Designing an antibody against a Mycoplasma sugar transporter subunit

The target is subunit IIB of a Mycoplasma PTS sugar transporter, or possibly one domain of it.

Target sequence: MMKILLACSAGMSTSLLERSLNEHMKENGITGLAEAHDSGKAKQIFEDFDIVLLGPQVKFMLRDFQKLVGDKPVAVISPADYAMARADKVFEFAKEILKGGE

The site combines helical stretches (Met12 to Glu27, and much of Pro79 to Asp88) with loop residues including Pro56 and Gln57. The binder is an antibody Fv, numbered sequentially along each chain.

Starting design: VH: QVQLQQSGAELVRPGTSVKVSCKASGYTFTDYLMQWIKQRPGQGLEWIGVIDALVDYIDYNANFKGKATLTADKSSSIVYMQLSSLTSDDSAVYFCARTNREKKFAMDYWGQGTTLTVSS VL: DVVMTQTPLSLPVSLGDQASISCSSSQSLLNRYGYNALHWYLQKPGQSPKLLIYKASDRASGVPDRFSGSGSGTYFTLKISRVEAEDLGVYFCSQFLHSPATFGGGTKLEIK

The predicted pose of the binder on its target:
Amino acid sequence: MMKILLACSAGMSTSLLERSLNEHMKENGITGLAEAHDSGKAKQIFEDFDIVLLGPQVKFMLRDFQKLVGDKPVAVISPADYAMARADKVFEFAKEILKGGE
Amino acid sequence: QVQLQQSGAELVRPGTSVKVSCKASGYTFTDYLMQWIKQRPGQGLEWIGVIDALVDYIDYNANFKGKATLTADKSSSIVYMQLSSLTSDDSAVYFCARTNREKKFAMDYWGQGTTLTVSS
Amino acid sequence: DVVMTQTPLSLPVSLGDQASISCSSSQSLLNRYGYNALHWYLQKPGQSPKLLIYKASDRASGVPDRFSGSGSGTYFTLKISRVEAEDLGVYFCSQFLHSPATFGGGTKLEIK
């Protein structure tokens, strides 16, 4: 089961990417969950997730998140994939990071 | 209500530049992308590009790379399109259009258009 | 680039007639999640385009139910069941499933 935390600014594009990721996993028979939260909430709940993906608008927080979460992966979503809500590309990005962190 | 108010008509000389504005109101500006569309008289619609001001993402039609530059001012909810090195082929009506991701990038509101005339 | 081809280029009608406009695409507009990312716009003389139909068949807010869209993949149809005077203008199909966004060449709906 793959649990993805999206740490982004609140907004309609964040909600769309969350739904699109969950839709992507369901349609491909992948057991997993994506949840989008603002960066403050994400700092409180990250322990429940396997990976933290930052929206590009909060990329300046990458180091702070890395220090906070320890060995848990943290990465920044590309502006293109975020803006276009490319769930397939965001999912593959998360998968490659988790595979590499084995 | 949602409104996109574009700057007024421009009459300019070849070789100069022009900057067209599109002021958005009636919605949360950063929740939607903005597209720019060119229409020459009696011709169809041509896509120039799209900007997401929230994440500073821009994509251009290859035909307009080097011609058009899209920028945004989030604090004033304005998108700008600059056209450079103007020629008579740039004479057209230009539209900004709000883009709805939930409607699979349908342009659900359009500005009134800005007429650009490039004359020698 | 995805080529969008509309037929006919001009469609003369009498008021009250049914009208049908076709749009084909050089690539499928059915995305992997089952949505057709094909949109229809009407541009009345001297005005900017307005969204009529999105996702092939969904009417935009305020669009009368005499407008209907259908089709999937590479072939789409817009139908007007009873043409009214305010329906006259140029109809465009469009896609942005594939960058760059592209438009059909337009269909002018006009009175005979």

All structures and binding effects here are model predictions, and experiments might show otherwise. Each candidate is compared with the parent sequence, the best design so far.

1. Problem: Gain, loss or no change from leucine in place of light-chain Phe96? Solution: A large predicted loss. This CDR-L3 ring rests against target Met84, and with leucine the complex cannot be placed reliably. Methionine often pairs well with aromatic faces, which leucine lacks.

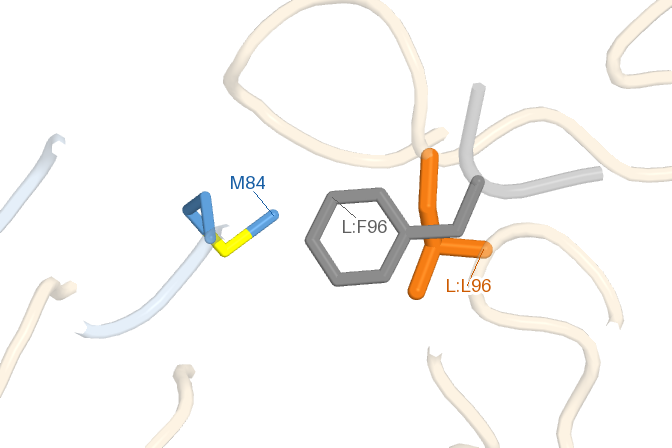
Leucine in place of light-chain Phe96 near target Met84, with the old side chain gray, the new orange and the target blue. In every panel, a dashed line is a polar contact in that particular model; the text goes by what most predictions agree on, which may be fewer bonds.

2. Problem: How does leucine in place of heavy-chain Phe105 affect recognition of the target? Solution: Predicted recognition suffers badly. Phe105, in CDR-H3, also meets target Met84, and again no dependable binding geometry emerges. Being hydrophobic seems insufficient here.

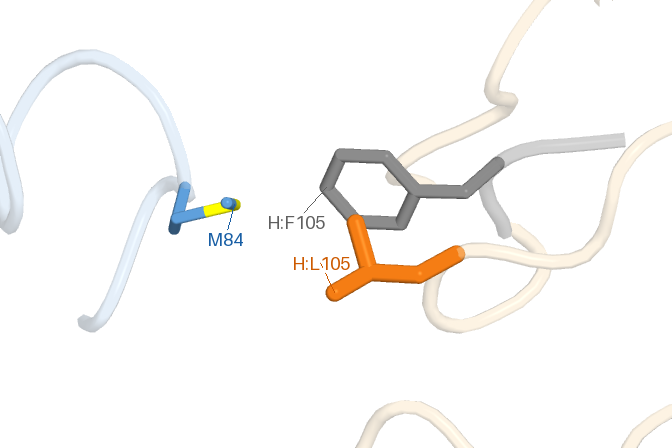
Leucine in place of heavy-chain Phe105, with target Met84.

3. Problem: Are asparagine in place of heavy-chain Asp31 and glutamate in place of heavy-chain Lys104 together positive, negative or null for affinity? Solution: Positive, the model predicts, and both carry forward. In CDR-H1, Asp31 touches target Met12 and hydrogen-bonds to its backbone, whereas asparagine only grazes it. Neither residue at 104, in CDR-H3, holds a lasting contact. Light-chain Tyr33 gains packing against target Glu23, but neither mutation can be credited alone.

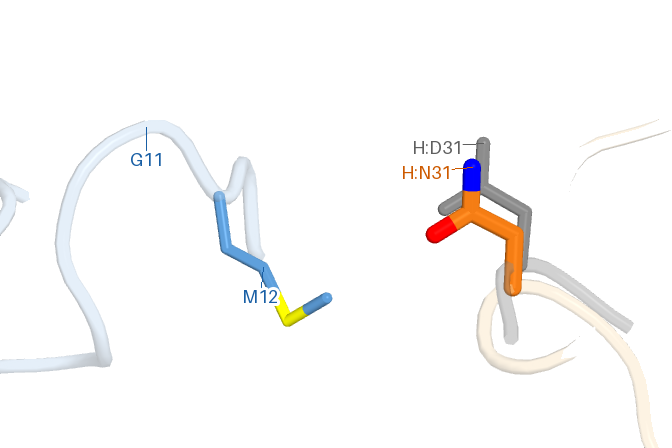
Asparagine in place of heavy-chain Asp31, with target Gly11 and Met12.

4. Problem: Is valine in place of heavy-chain Arg101 likely to harm binding? Solution: Yes, severely, by prediction. This CDR-H3 arginine lies against target Leu16 and hydrogen-bonds to the Ala83 backbone. Valine is short, with no side-chain donor, and the candidate finds no convincing placement.

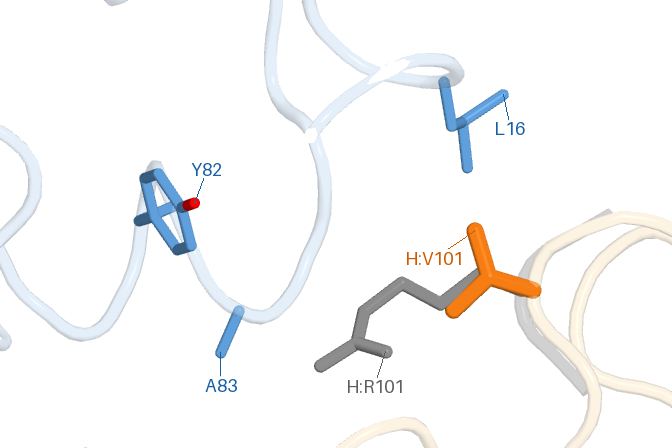
Valine in place of heavy-chain Arg101, laid onto the parent's pose, with target Leu16, Tyr82 and Ala83.

5. Problem: What verdict would you give asparagine in place of heavy-chain Asp52? Solution: Very unfavourable; predicted binding drops sharply. Asp52, in CDR-H2, touches target Ala83, while asparagine leaves the complex uncertain. That contact does not explain so large an effect from so similar a shape.

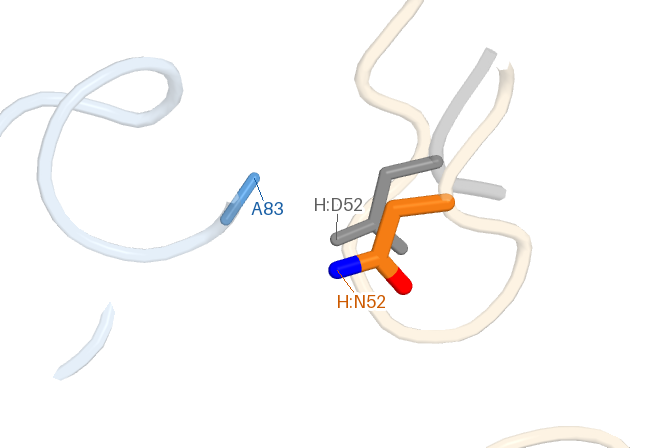
Asparagine in place of heavy-chain Asp52, with target Ala83.

6. Problem: Gain, loss or no change from histidine in place of heavy-chain Tyr57? Solution: A large computed loss. This CDR-H2 tyrosine covers target Pro79, Ala80, Ala83 and Met84. Histidine yields no trustworthy arrangement, perhaps because a smaller, more polar ring suits that nonpolar patch poorly.

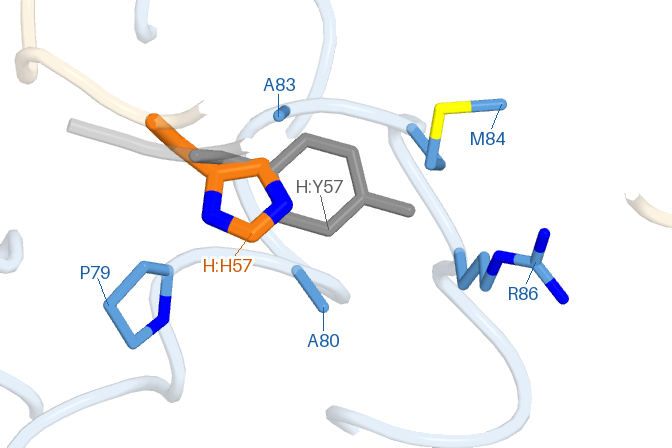
Histidine in place of heavy-chain Tyr57, with target Pro79, Ala80, Ala83, Met84 and Arg86.

7. Problem: How does serine in place of heavy-chain Asp52 affect recognition? Solution: Predicted recognition suffers. Serine scarcely reaches target Ala83, which aspartate packs against, so lost contact may be the cost.

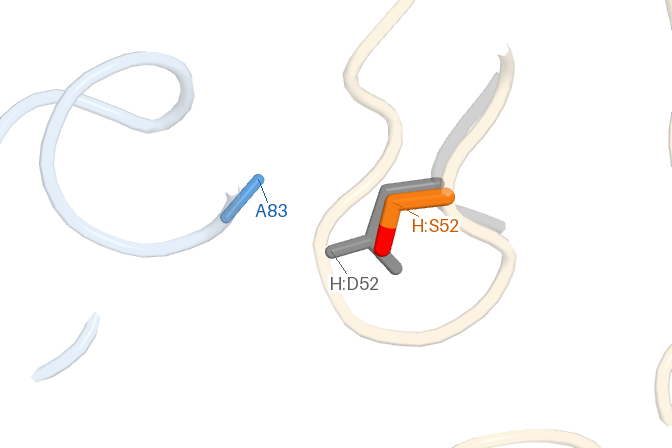
Serine in place of heavy-chain Asp52, with target Ala83.

8. Problem: Is phenylalanine in place of heavy-chain Asp52 positive, negative or null for affinity? Solution: Predicted positive, and this candidate becomes the parent sequence. The ring keeps the contact with target Ala83 and extends to Tyr82, while heavy-chain Arg101 gains a hydrogen bond to the Tyr82 backbone. A broad nonpolar face apparently suits these neighbours better than a carboxylate.

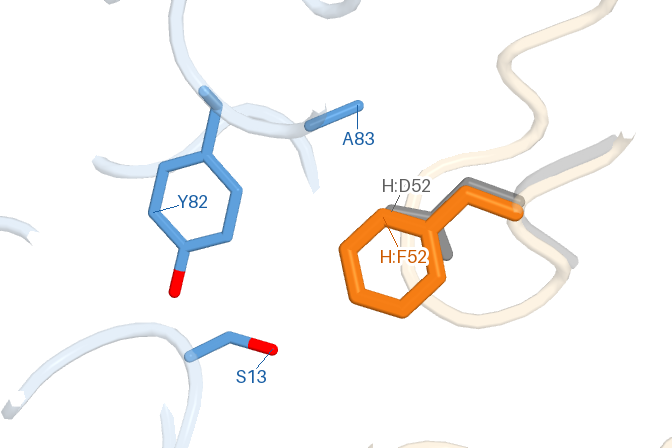
Phenylalanine in place of heavy-chain Asp52, with target Ser13, Tyr82 and Ala83.

9. Problem: Are threonine in place of heavy-chain Arg101 and aspartate in place of heavy-chain Glu102 likely to harm binding? Solution: Yes, the predicted harm is large. Arginine's hydrogen bonds to the backbone of target Ser13, Tyr82 and Ala83 vanish, and threonine merely brushes Leu16 and Ala83. Next door, aspartate keeps glutamate's salt bridge to target Arg19 but loses its packing on Leu16. Either shortening could contribute.

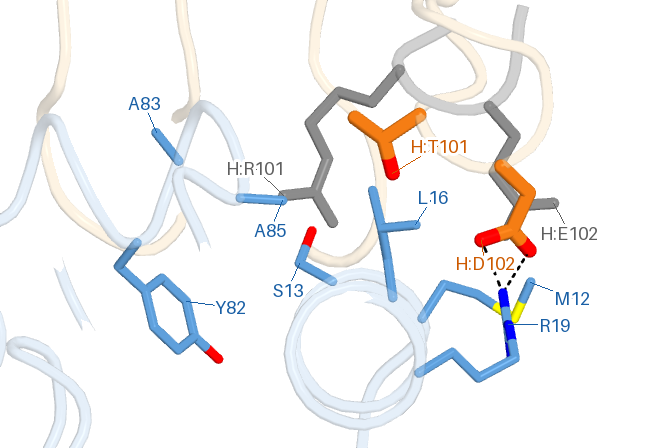
Threonine in place of heavy-chain Arg101 and aspartate in place of Glu102, with target residues including Ser13, Leu16, Arg19, Tyr82 and Ala83.

10. Problem: What verdict would you give isoleucine in place of light-chain Leu97? Solution: Neutral; predicted binding is flat, and the parent sequence stays. Neither of these similar side chains engages the target steadily from this CDR-L3 position.

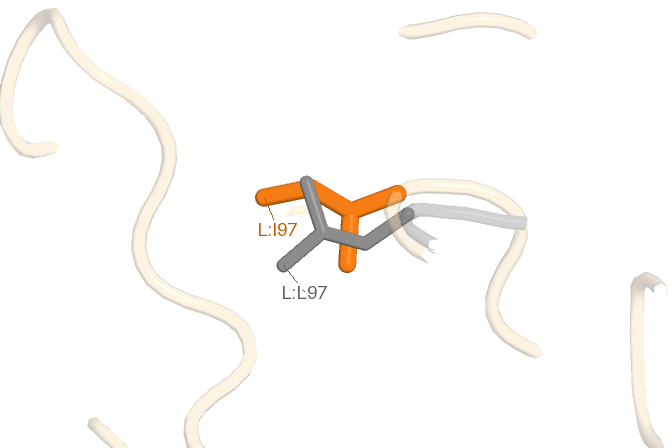
Isoleucine in place of light-chain Leu97, with no target residue near enough to draw.

11. Problem: Gain, loss or no change from leucine in place of heavy-chain Phe52? Solution: A predicted loss. Leucine still meets target Ala83 but gives up Tyr82, suggesting that the ring's reach matters beyond its hydrophobicity.

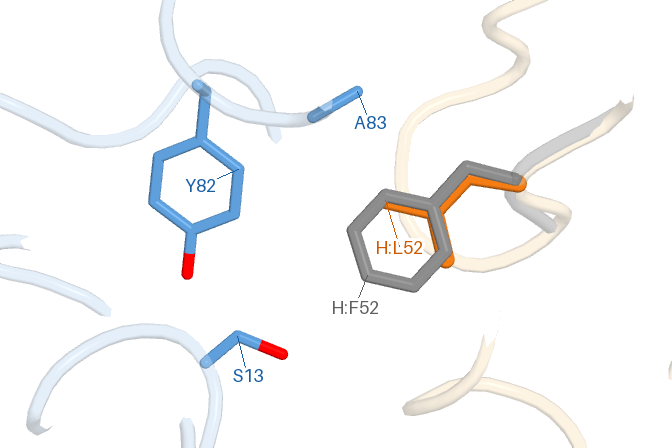
Leucine in place of heavy-chain Phe52, with target Ser13, Tyr82 and Ala83.

12. Problem: How do alanine in place of heavy-chain Phe52 and methionine in place of heavy-chain Arg101 affect recognition? Solution: Modelled recognition suffers. Alanine loses target Tyr82 and hardly touches Ala83. Methionine packs against target Ser13 but lacks arginine's backbone hydrogen bonds and Leu16 contact. The two effects cannot be separated.

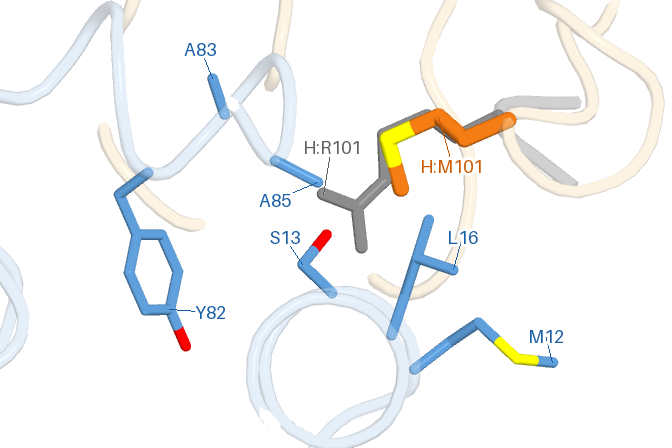
Methionine in place of heavy-chain Arg101, with target residues including Ser13, Leu16, Tyr82 and Ala83.

13. Problem: Is tryptophan in place of light-chain Phe96 positive, negative or null for affinity? Solution: Null, by prediction, so phenylalanine stays. Both rings lie against target Met84. Given leucine's result, an aromatic face seems to matter here, while extra size adds nothing evident.

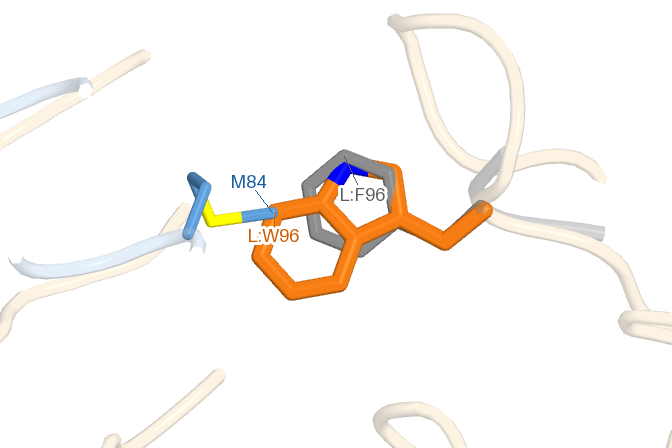
Tryptophan in place of light-chain Phe96, with target Met84.

14. Problem: Is methionine in place of heavy-chain Leu33 likely to harm binding? Solution: No, it is predicted to help, and it joins the parent sequence. Both side chains at this CDR-H1 position only skim target Ala83 and Met84, so the contacts leave the gain unexplained.

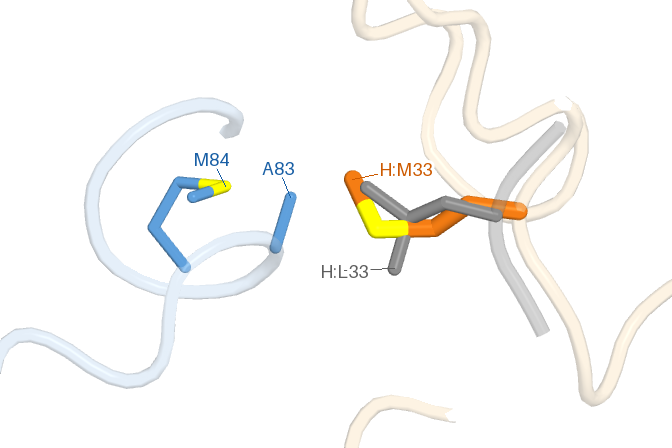
Methionine in place of heavy-chain Leu33, with target Ala83 and Met84.

15. Problem: What verdict would you give isoleucine in place of heavy-chain Arg101? Solution: Very unfavourable; computed binding falls steeply. Isoleucine packs against target Met12, Leu16 and Met84, and heavy-chain Tyr32 now meets Met12. However, arginine's Ser13 contact and hydrogen bonds to the Tyr82 and Ala83 backbone disappear. New packing apparently cannot replace them.

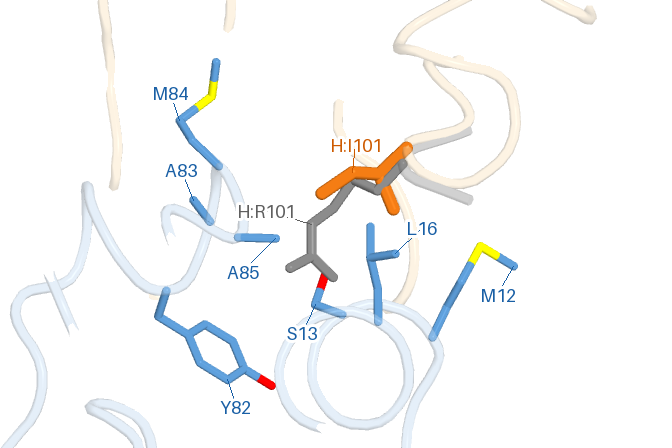
Isoleucine in place of heavy-chain Arg101, with target residues including Met12, Leu16, Tyr82, Ala83 and Met84.

16. Problem: Gain, loss or no change from phenylalanine in place of light-chain Ala37? Solution: A predicted loss. Neither residue at this CDR-L1 position contacts the target steadily, yet the heavy-chain contacts shift. Arg101 and Glu102 leave target Leu16, and the salt bridge to target Arg19 passes from Glu102 to Glu104. Glu102 now meets target Ser15, and heavy-chain Leu54 meets target Gln57. The added bulk may displace CDR-H3.

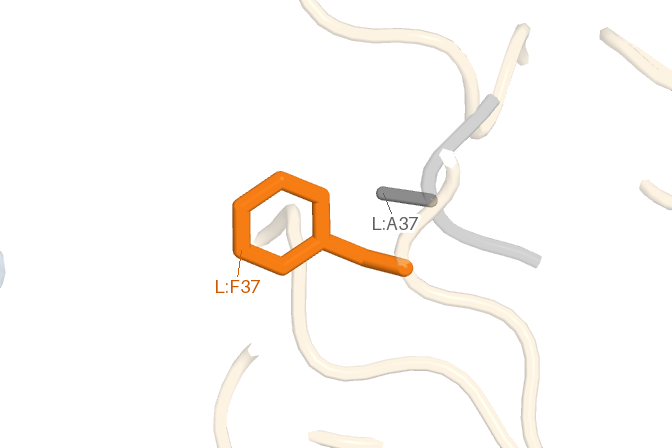
Phenylalanine in place of light-chain Ala37, with no target residue near enough to draw.

17. Problem: How does isoleucine in place of heavy-chain Glu102 affect recognition? Solution: Predicted recognition suffers. Isoleucine keeps the contact with target Met12 but loses Leu16 and the Arg19 salt bridge. Heavy-chain Met33 gains packing on target Ala83, seemingly too little to compensate.

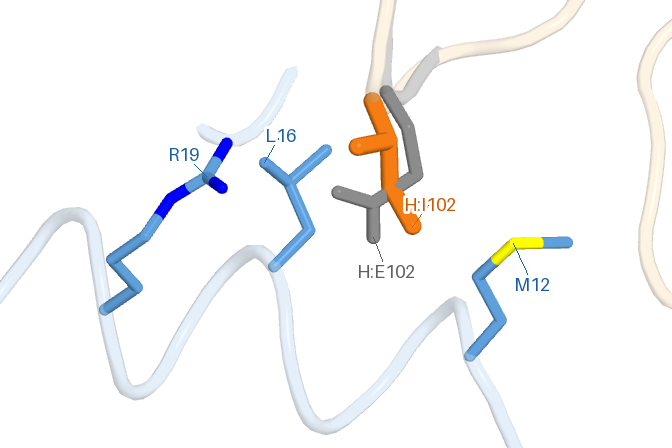
Isoleucine in place of heavy-chain Glu102, with target Met12, Leu16 and Arg19.

18. Problem: Is leucine in place of heavy-chain Tyr57 positive, negative or null for affinity? Solution: Strongly negative, by prediction. Tyrosine spans target Pro79, Ala80, Ala83 and Met84, whereas leucine gives no reliable pose. As with histidine, the replacement may be too small for the patch.

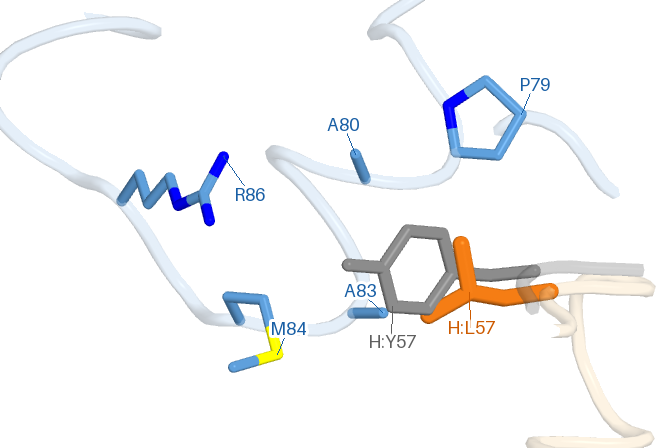
Leucine in place of heavy-chain Tyr57, with target Pro79, Ala80, Ala83, Met84 and Arg86.

The best design overall is candidate 14, carrying heavy-chain Asn31, Met33, Phe52 and Glu104. It is predicted to bind far better than the starting design, with moderate confidence in its interface.

Final design: VH: QVQLQQSGAELVRPGTSVKVSCKASGYTFTNYMMQWIKQRPGQGLEWIGVIFALVDYIDYNANFKGKATLTADKSSSIVYMQLSSLTSDDSAVYFCARTNREKEFAMDYWGQGTTLTVSS VL: DVVMTQTPLSLPVSLGDQASISCSSSQSLLNRYGYNALHWYLQKPGQSPKLLIYKASDRASGVPDRFSGSGSGTYFTLKISRVEAEDLGVYFCSQFLHSPATFGGGTKLEIK

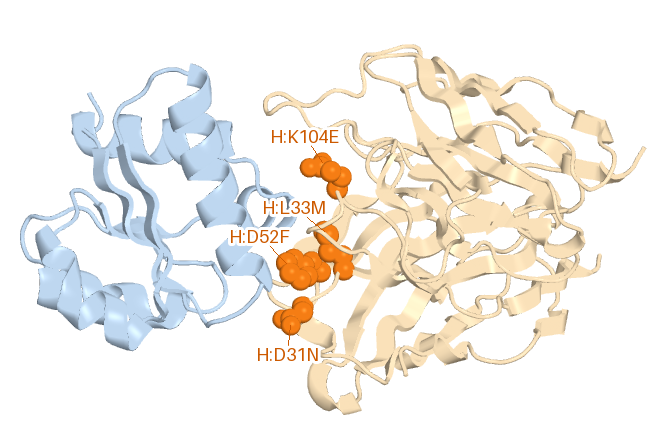
The final complex, with the target pale blue, the binder pale orange and side chains that differ from the start as orange spheres.

What does this target want? The predictions favour aromatic rings around target Pro79 to Met84: heavy-chain Phe52 against Tyr82 and Ala83, heavy-chain Tyr57 across the nonpolar patch, and heavy-chain Phe105 and light-chain Phe96 (or tryptophan) against Met84. They also favour long, charged CDR-H3 residues, with Arg101 bonding to the target backbone and Glu102 pairing with target Arg19. Heavy-chain methionine at 33 is preferred to leucine, for unclear reasons.

Other contacts go untested by mutation: heavy-chain Val55 against target Pro56, Gln57, Pro79 and Tyr82, light-chain Arg32 paired with target Asp88, and light-chain Tyr33 against target His24.

The predictions argue against shrinking the interface rings, replacing heavy-chain Arg101, making heavy-chain 102 nonpolar, or putting a bulky ring at light-chain 37.